# Substitutions in a minibinder against the ROK1 helicase domain

The target was the C-terminal helicase domain of the ATP-dependent RNA helicase ROK1 from Kluyveromyces lactis. Its site comprised a strand near the start of the domain, the helix that follows, and a helix near the far end of the chain.

Target sequence: NIDQQLVFCGNEEGKLIAIRQLVLEGEFKPPVIIFLESITRAKALFHELLYDKLNVDVIHAERTQVQRDKIIERFKSGDLWCLICTDVLARGVDFKGVNLVINYDVPRSAQAYVHRIGRTGRGGRSGKAITFYTKQDSLAIKPIINVMKQSGCEVSEWMQKIS

Starting binder, 90 residues: MSDKIEPIRFYFIFVAEGDYLYIYVDTKGSSKEEVIRKLLKALKRIRKFKKKYKIDDEYLNALEEYVIKLLRKYIPDFDDSEDELLELVD

The binder's first strand paired with the target backbone at Phe8, its second strand faced target Ile17, Gln21 and Glu25, and its second helix lay against target Trp158. All structures and binding changes here were computed, not measured. Each mutant was compared with the parent, the best design up to that point.

## Phe12Tyr + Tyr59Lys

Phe12Tyr + Tyr59Lys was predicted to be neutral. On the first strand, Tyr12 packed against target Phe8 and Trp158 as phenylalanine had. On the second helix, Lys59 kept the contact with Phe8, left Lys135, and hydrogen-bonded to the target backbone at Trp158 and Lys161. Binder Asp57 lost its salt bridge to Lys135, so gains and losses may have cancelled. Neither substitution was kept.

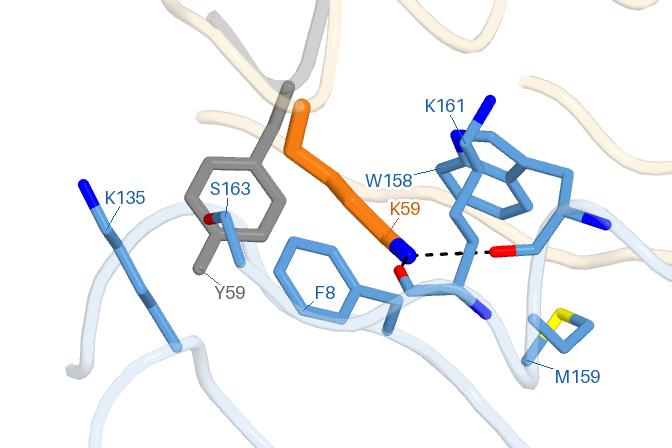
Tyr59Lys near target Phe8, Lys135, Trp158 and Lys161, with the old side chain gray, the new one orange and target residues blue. The close-ups each come from a single predicted structure, whose polar contacts are dashed; the description keeps to bonds found in a majority of the models.

## Phe14Gln

Phe14Gln ranked lower and was dropped. This first-strand phenylalanine had only grazed target Lys135, and glutamine made no lasting contact. Binder Tyr22 also lost its hydrogen bond to target Glu25, perhaps because the ring had helped hold the binder's sheet in shape.

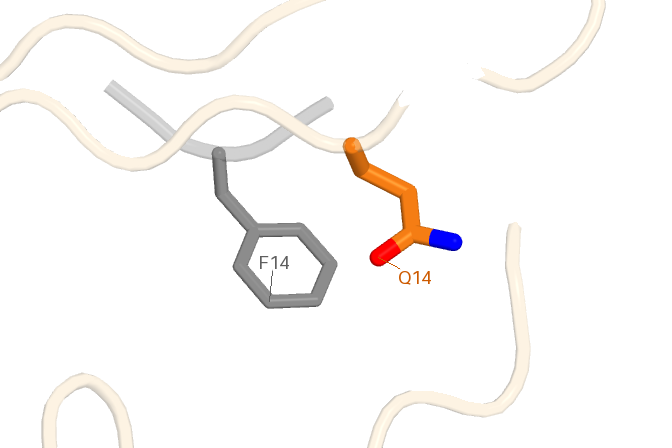
Phe14Gln, with the old binder laid onto the new pose and no target residue near enough to draw.

## Tyr24His

Tyr24His was predicted to be beneficial and became the parent. Tyrosine at this second-strand position had no stable contact with the target, whereas histidine hydrogen-bonded to target Glu25. The smaller ring probably placed a donor where the carboxylate could accept it.

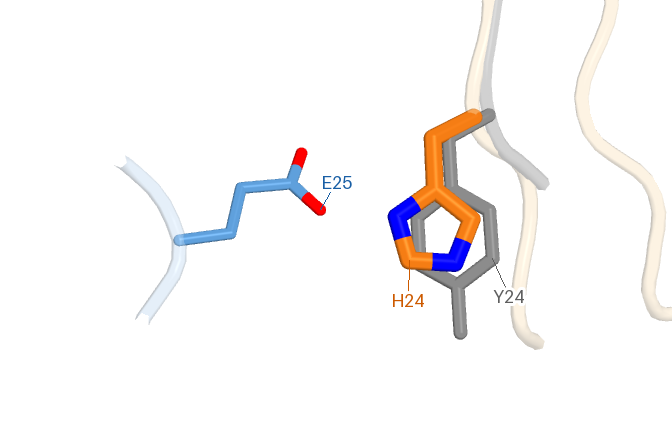
Tyr24His beside target Glu25.

## Tyr59His

Tyr59His left the ranking about level and was not adopted. Histidine packed against target Phe8, Lys135 and Ile162 just as tyrosine had, suggesting that a smaller ring could cover this patch.

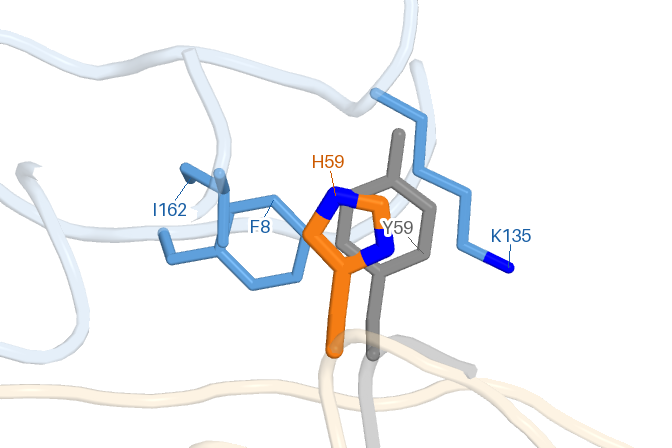
Tyr59His among target Phe8, Lys135 and Ile162.

## Arg9Pro + Leu63Phe

Arg9Pro + Leu63Phe was a far poorer predicted binder and was discarded. Arg9, on the first strand, had formed a salt bridge with target Asp3 and hydrogen bonds with Gln5 and, through backbone, Ser156. Proline, which lacks both the charge and a backbone NH, merely brushed Gln5. On the second helix, Phe63 retained leucine's packing on Trp158, making position 9 the likelier cause.

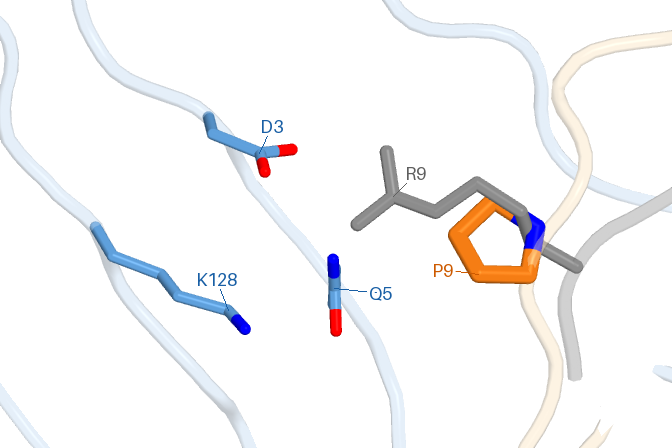
Arg9Pro near target Asp3, Gln5 and Lys128.

## Arg9Ala + Asp57Asn

With Arg9Ala + Asp57Asn, predicted affinity was much lower, and the parent stayed. Alanine could not reach target Asp3 and hardly met Gln5 or Ser156. In a binder loop, uncharged Asn57 gave up the salt bridge to target Lys135. Both charge pairs vanished together, so their costs could not be separated.

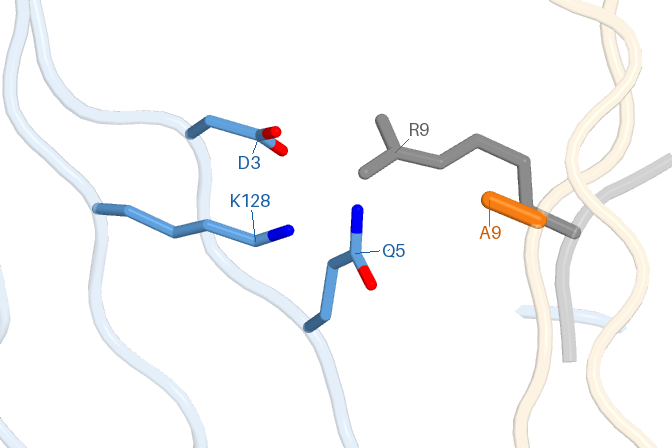
Arg9Ala with target Asp3, Gln5 and Lys128.

## Ala62Ile

Ala62Ile came out even in the prediction and was set aside. Alanine on the second helix had touched target Ile162, and isoleucine also reached Trp158 and Lys161. The larger side chain fitted, but its extra packing brought no clear gain.

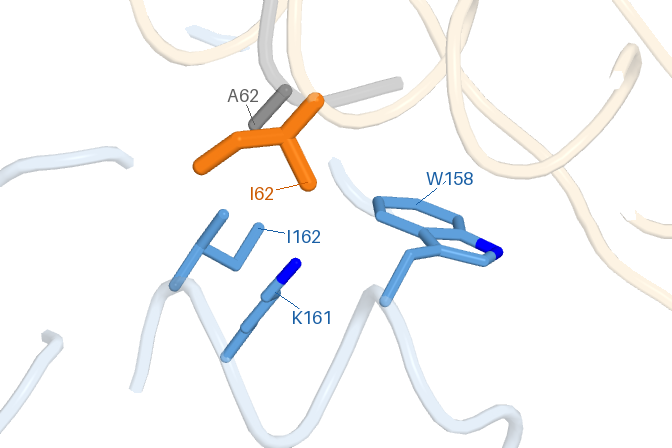
Ala62Ile against target Trp158, Lys161 and Ile162.

## Val15Arg + Tyr22Asn

Val15Arg + Tyr22Asn came out far behind in the prediction and was dropped. On the first strand, Arg15 added a salt bridge to valine's packing on target Glu13 and reached Ile17. On the second, Asn22 hydrogen-bonded to Gln21 but lost tyrosine's packing and hydrogen bond with Glu25. Binder Tyr11 also lost contact with target Leu22. Removing the long aromatic side chain plausibly outweighed the new charge pair, though neither substitution was tested alone.

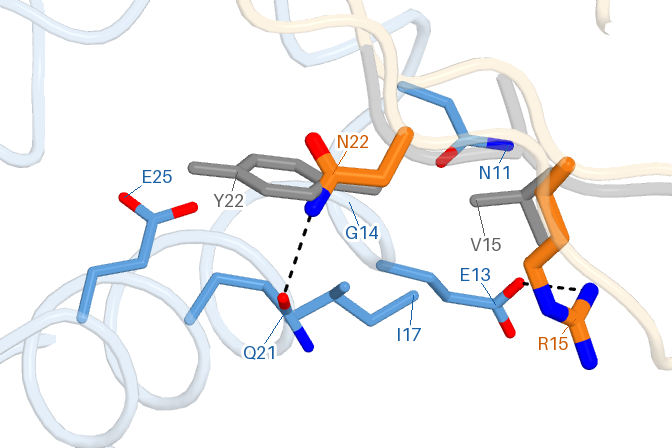
Val15Arg + Tyr22Asn along target Glu13, Ile17, Gln21 and Glu25.

## His24Gln

His24Gln was predicted to be deleterious, so histidine remained. Glutamine lost the hydrogen bond to target Glu25, and neighboring binder Tyr22 let go of that residue too. Tyrosine and glutamine can both donate hydrogen bonds, so histidine's advantage probably lay in its geometry.

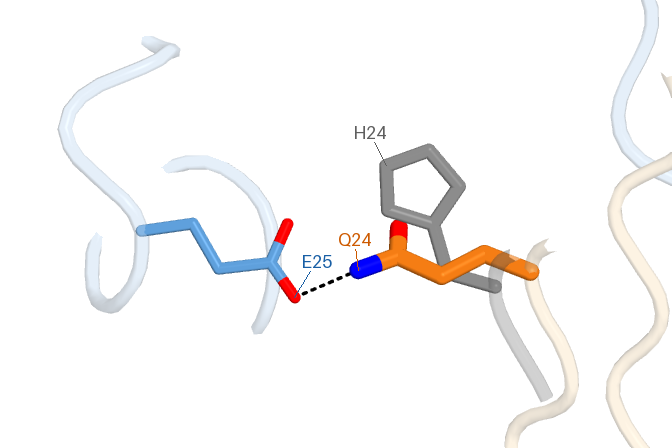
His24Gln beside target Glu25.

## Pro7Lys + Ile13Val

Pro7Lys + Ile13Val ranked lower and was not kept. Loop residue Pro7 had made no steady contact, and lysine only skimmed target Glu154. On the first strand, Val13 retained packing on Cys9, Ile17 and Ala18 and added Gly14, but lost the backbone hydrogen bond to Gly10. Either that loss or a more flexible loop could have contributed.

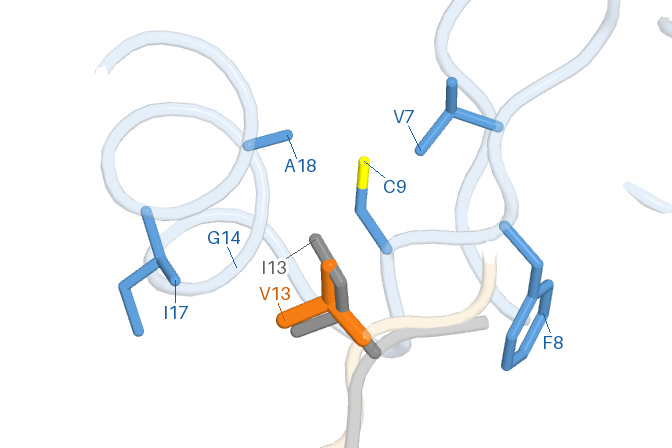
Ile13Val among target Phe8, Cys9, Gly14, Ile17 and Ala18.

## Ile13Val + Tyr59His

Ile13Val + Tyr59His was predicted to be neutral, leaving the parent in place. Val13 again gained target Gly14 and lost the Gly10 bond, while His59 matched tyrosine's contacts. This pointed toward Pro7Lys as the source of the preceding decline.

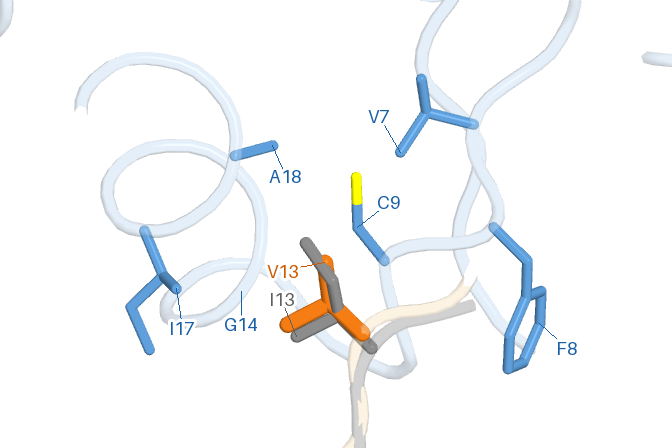
Ile13Val near target Phe8, Cys9, Ile17 and Ala18.

## Tyr11Arg + Ala62Ile

Tyr11Arg + Ala62Ile was a better predicted binder, and both substitutions entered the parent. On the first strand, Arg11 preserved tyrosine's packing on target Val7 and Leu22 and its backbone bond to Phe8, while adding a hydrogen bond to Gln5 and a salt bridge to Glu25. Arginine's long stem could cover the hydrophobic residues while its charged tip reached polar ones. Ile62 packed on Trp158 and Lys161 in place of Ile162. Since Ala62Ile alone had been neutral, Arg11 probably supplied the gain, though the two may have cooperated.

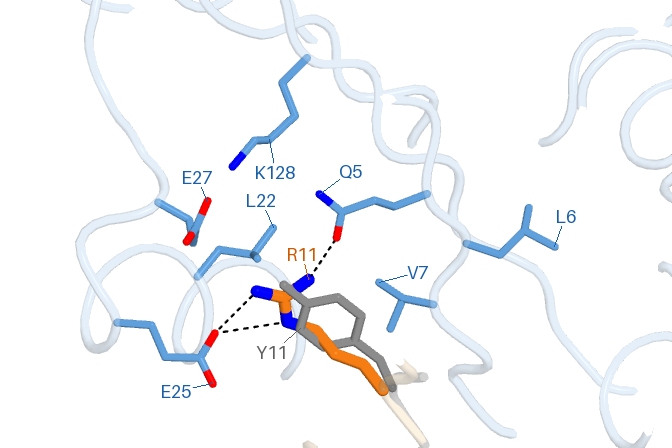
Tyr11Arg among target Gln5, Val7, Leu22, Glu25 and Glu27.

## Tyr59His with Arg11 and Ile62 present

In the new parent, Tyr59His again ranked about the same and was passed over. Either ring packed on target Phe8, Lys135 and Ile162.

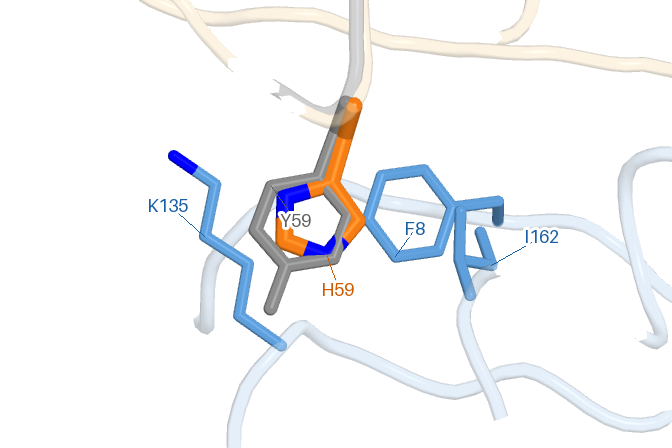
Tyr59His beside target Phe8, Lys135 and Ile162.

## Val15Thr

Predicted affinity hardly moved with Val15Thr, and valine stayed. The similarly shaped threonine still packed on target Glu13 and replaced packing on Asn11 with a hydrogen bond. Binder Ile13 lost its backbone bond to Gly10, possibly offsetting this.

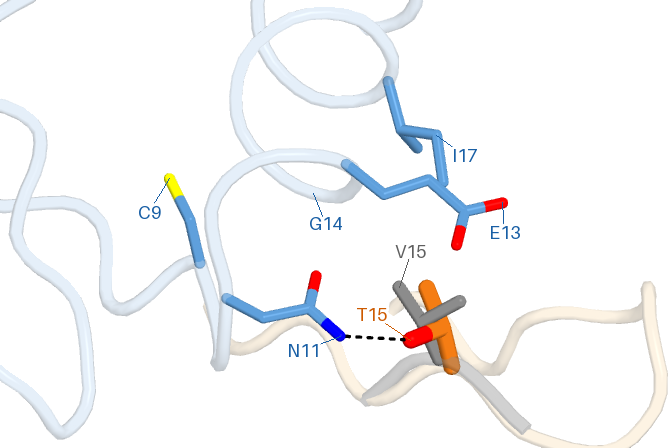
Val15Thr near target Asn11 and Glu13.

## Ile13Val

Ile13Val alone was predicted to be neutral and was not retained. This time valine held the backbone bonds to target Phe8 and Gly10 as well as isoleucine's packing. Either branched hydrophobic residue seemed to suit the space between target strand and helix.

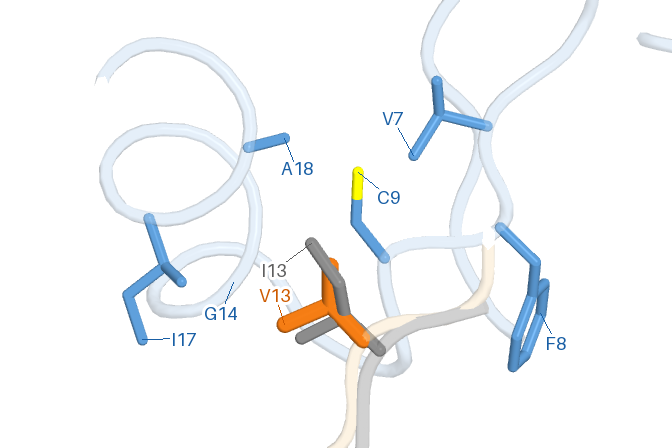
Ile13Val with target Phe8, Cys9, Gly14, Ile17 and Ala18.

## Ile13Val + Leu71Ile

Ile13Val + Leu71Ile ranked level with the parent, which was kept. Val13 gained target Gly14 but lost Ala18 and the Gly10 bond. Position 71, on the second helix, had no persistent target contact with either side chain.

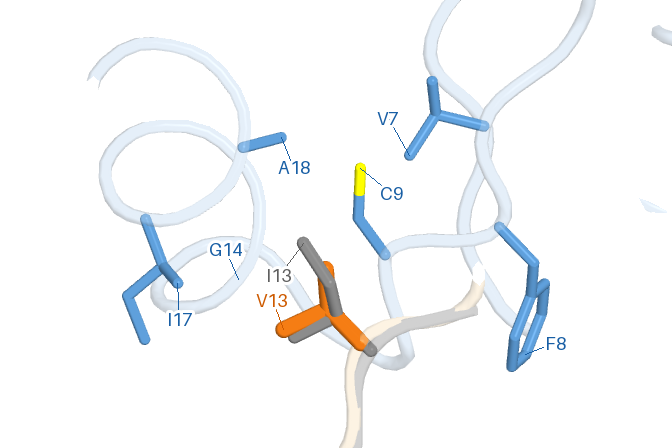
Ile13Val beside target Phe8, Cys9, Gly14 and Ile17.

## Ser30Leu

Ser30Leu made little difference to predicted affinity and was left out. Neither residue at this loop position engaged the target, so the added hydrophobic surface presumably had nothing there to cover.

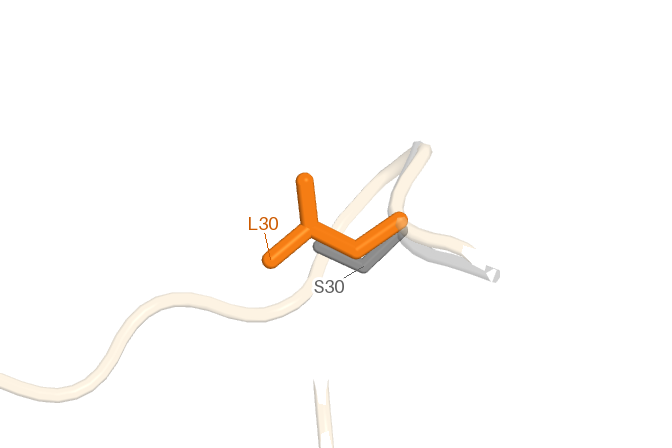
Ser30Leu, with no target residue close enough to show.

## Leu63Phe

Leu63Phe alone came out even in the prediction and was not taken forward. Both side chains packed on target Trp158. Although the parent had since changed, this supported attributing the large drop with Arg9Pro + Leu63Phe to the proline.

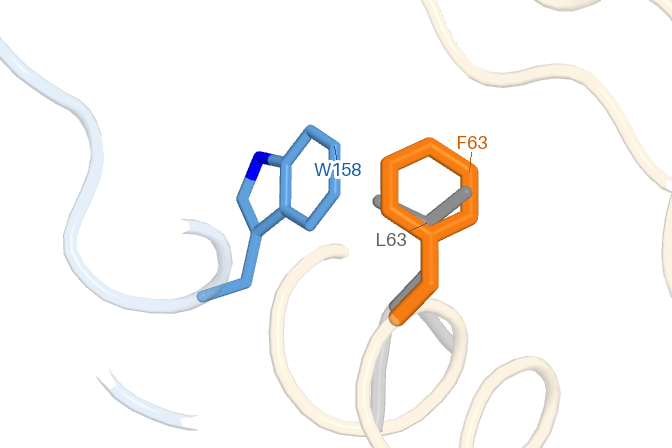
Leu63Phe against target Trp158.

## The resulting design and what the site favored

The best design carried Tyr11Arg + Tyr24His + Ala62Ile. It ranked far higher than the start, and its interface was predicted with confidence.

Final sequence: MSDKIEPIRFRFIFVAEGDYLYIHVDTKGSSKEEVIRKLLKALKRIRKFKKKYKIDDEYLNILEEYVIKLLRKYIPDFDDSEDELLELVD

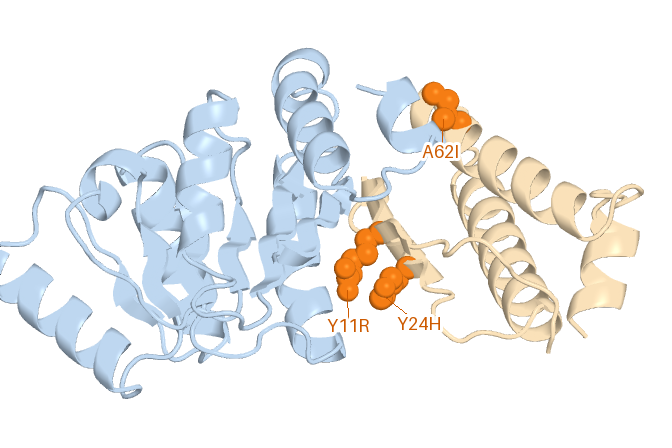
The whole final complex, with the target pale blue, the binder pale orange and side chains that differ from the start as orange spheres.

The predictions favored a binder strand paired with the target backbone at Phe8 and Gly10, with isoleucine or valine at binder position 13 against target Ile17. Target Phe8 and Trp158 were covered by aromatic and hydrophobic side chains, including binder Phe12, Tyr59, Ile62, Leu63 and Tyr66. Position 59 also accepted histidine, and position 63 phenylalanine, without predicted gain.

The improvements came with new polar contacts to target Glu25, which in the final model met binder Arg11, Tyr22 and His24. Charge pairs lined the rim: binder Arg9 with target Asp3, Asp57 with Lys135, and Lys69 with Glu157.

The predictions argued against glutamine at binder positions 14 and 24. They also disfavored mutants that replaced Arg9, shortened Tyr22 or removed Pro7, although each of those carried a second substitution. Extra bulk alone brought no predicted benefit at positions 30, 62 or 63.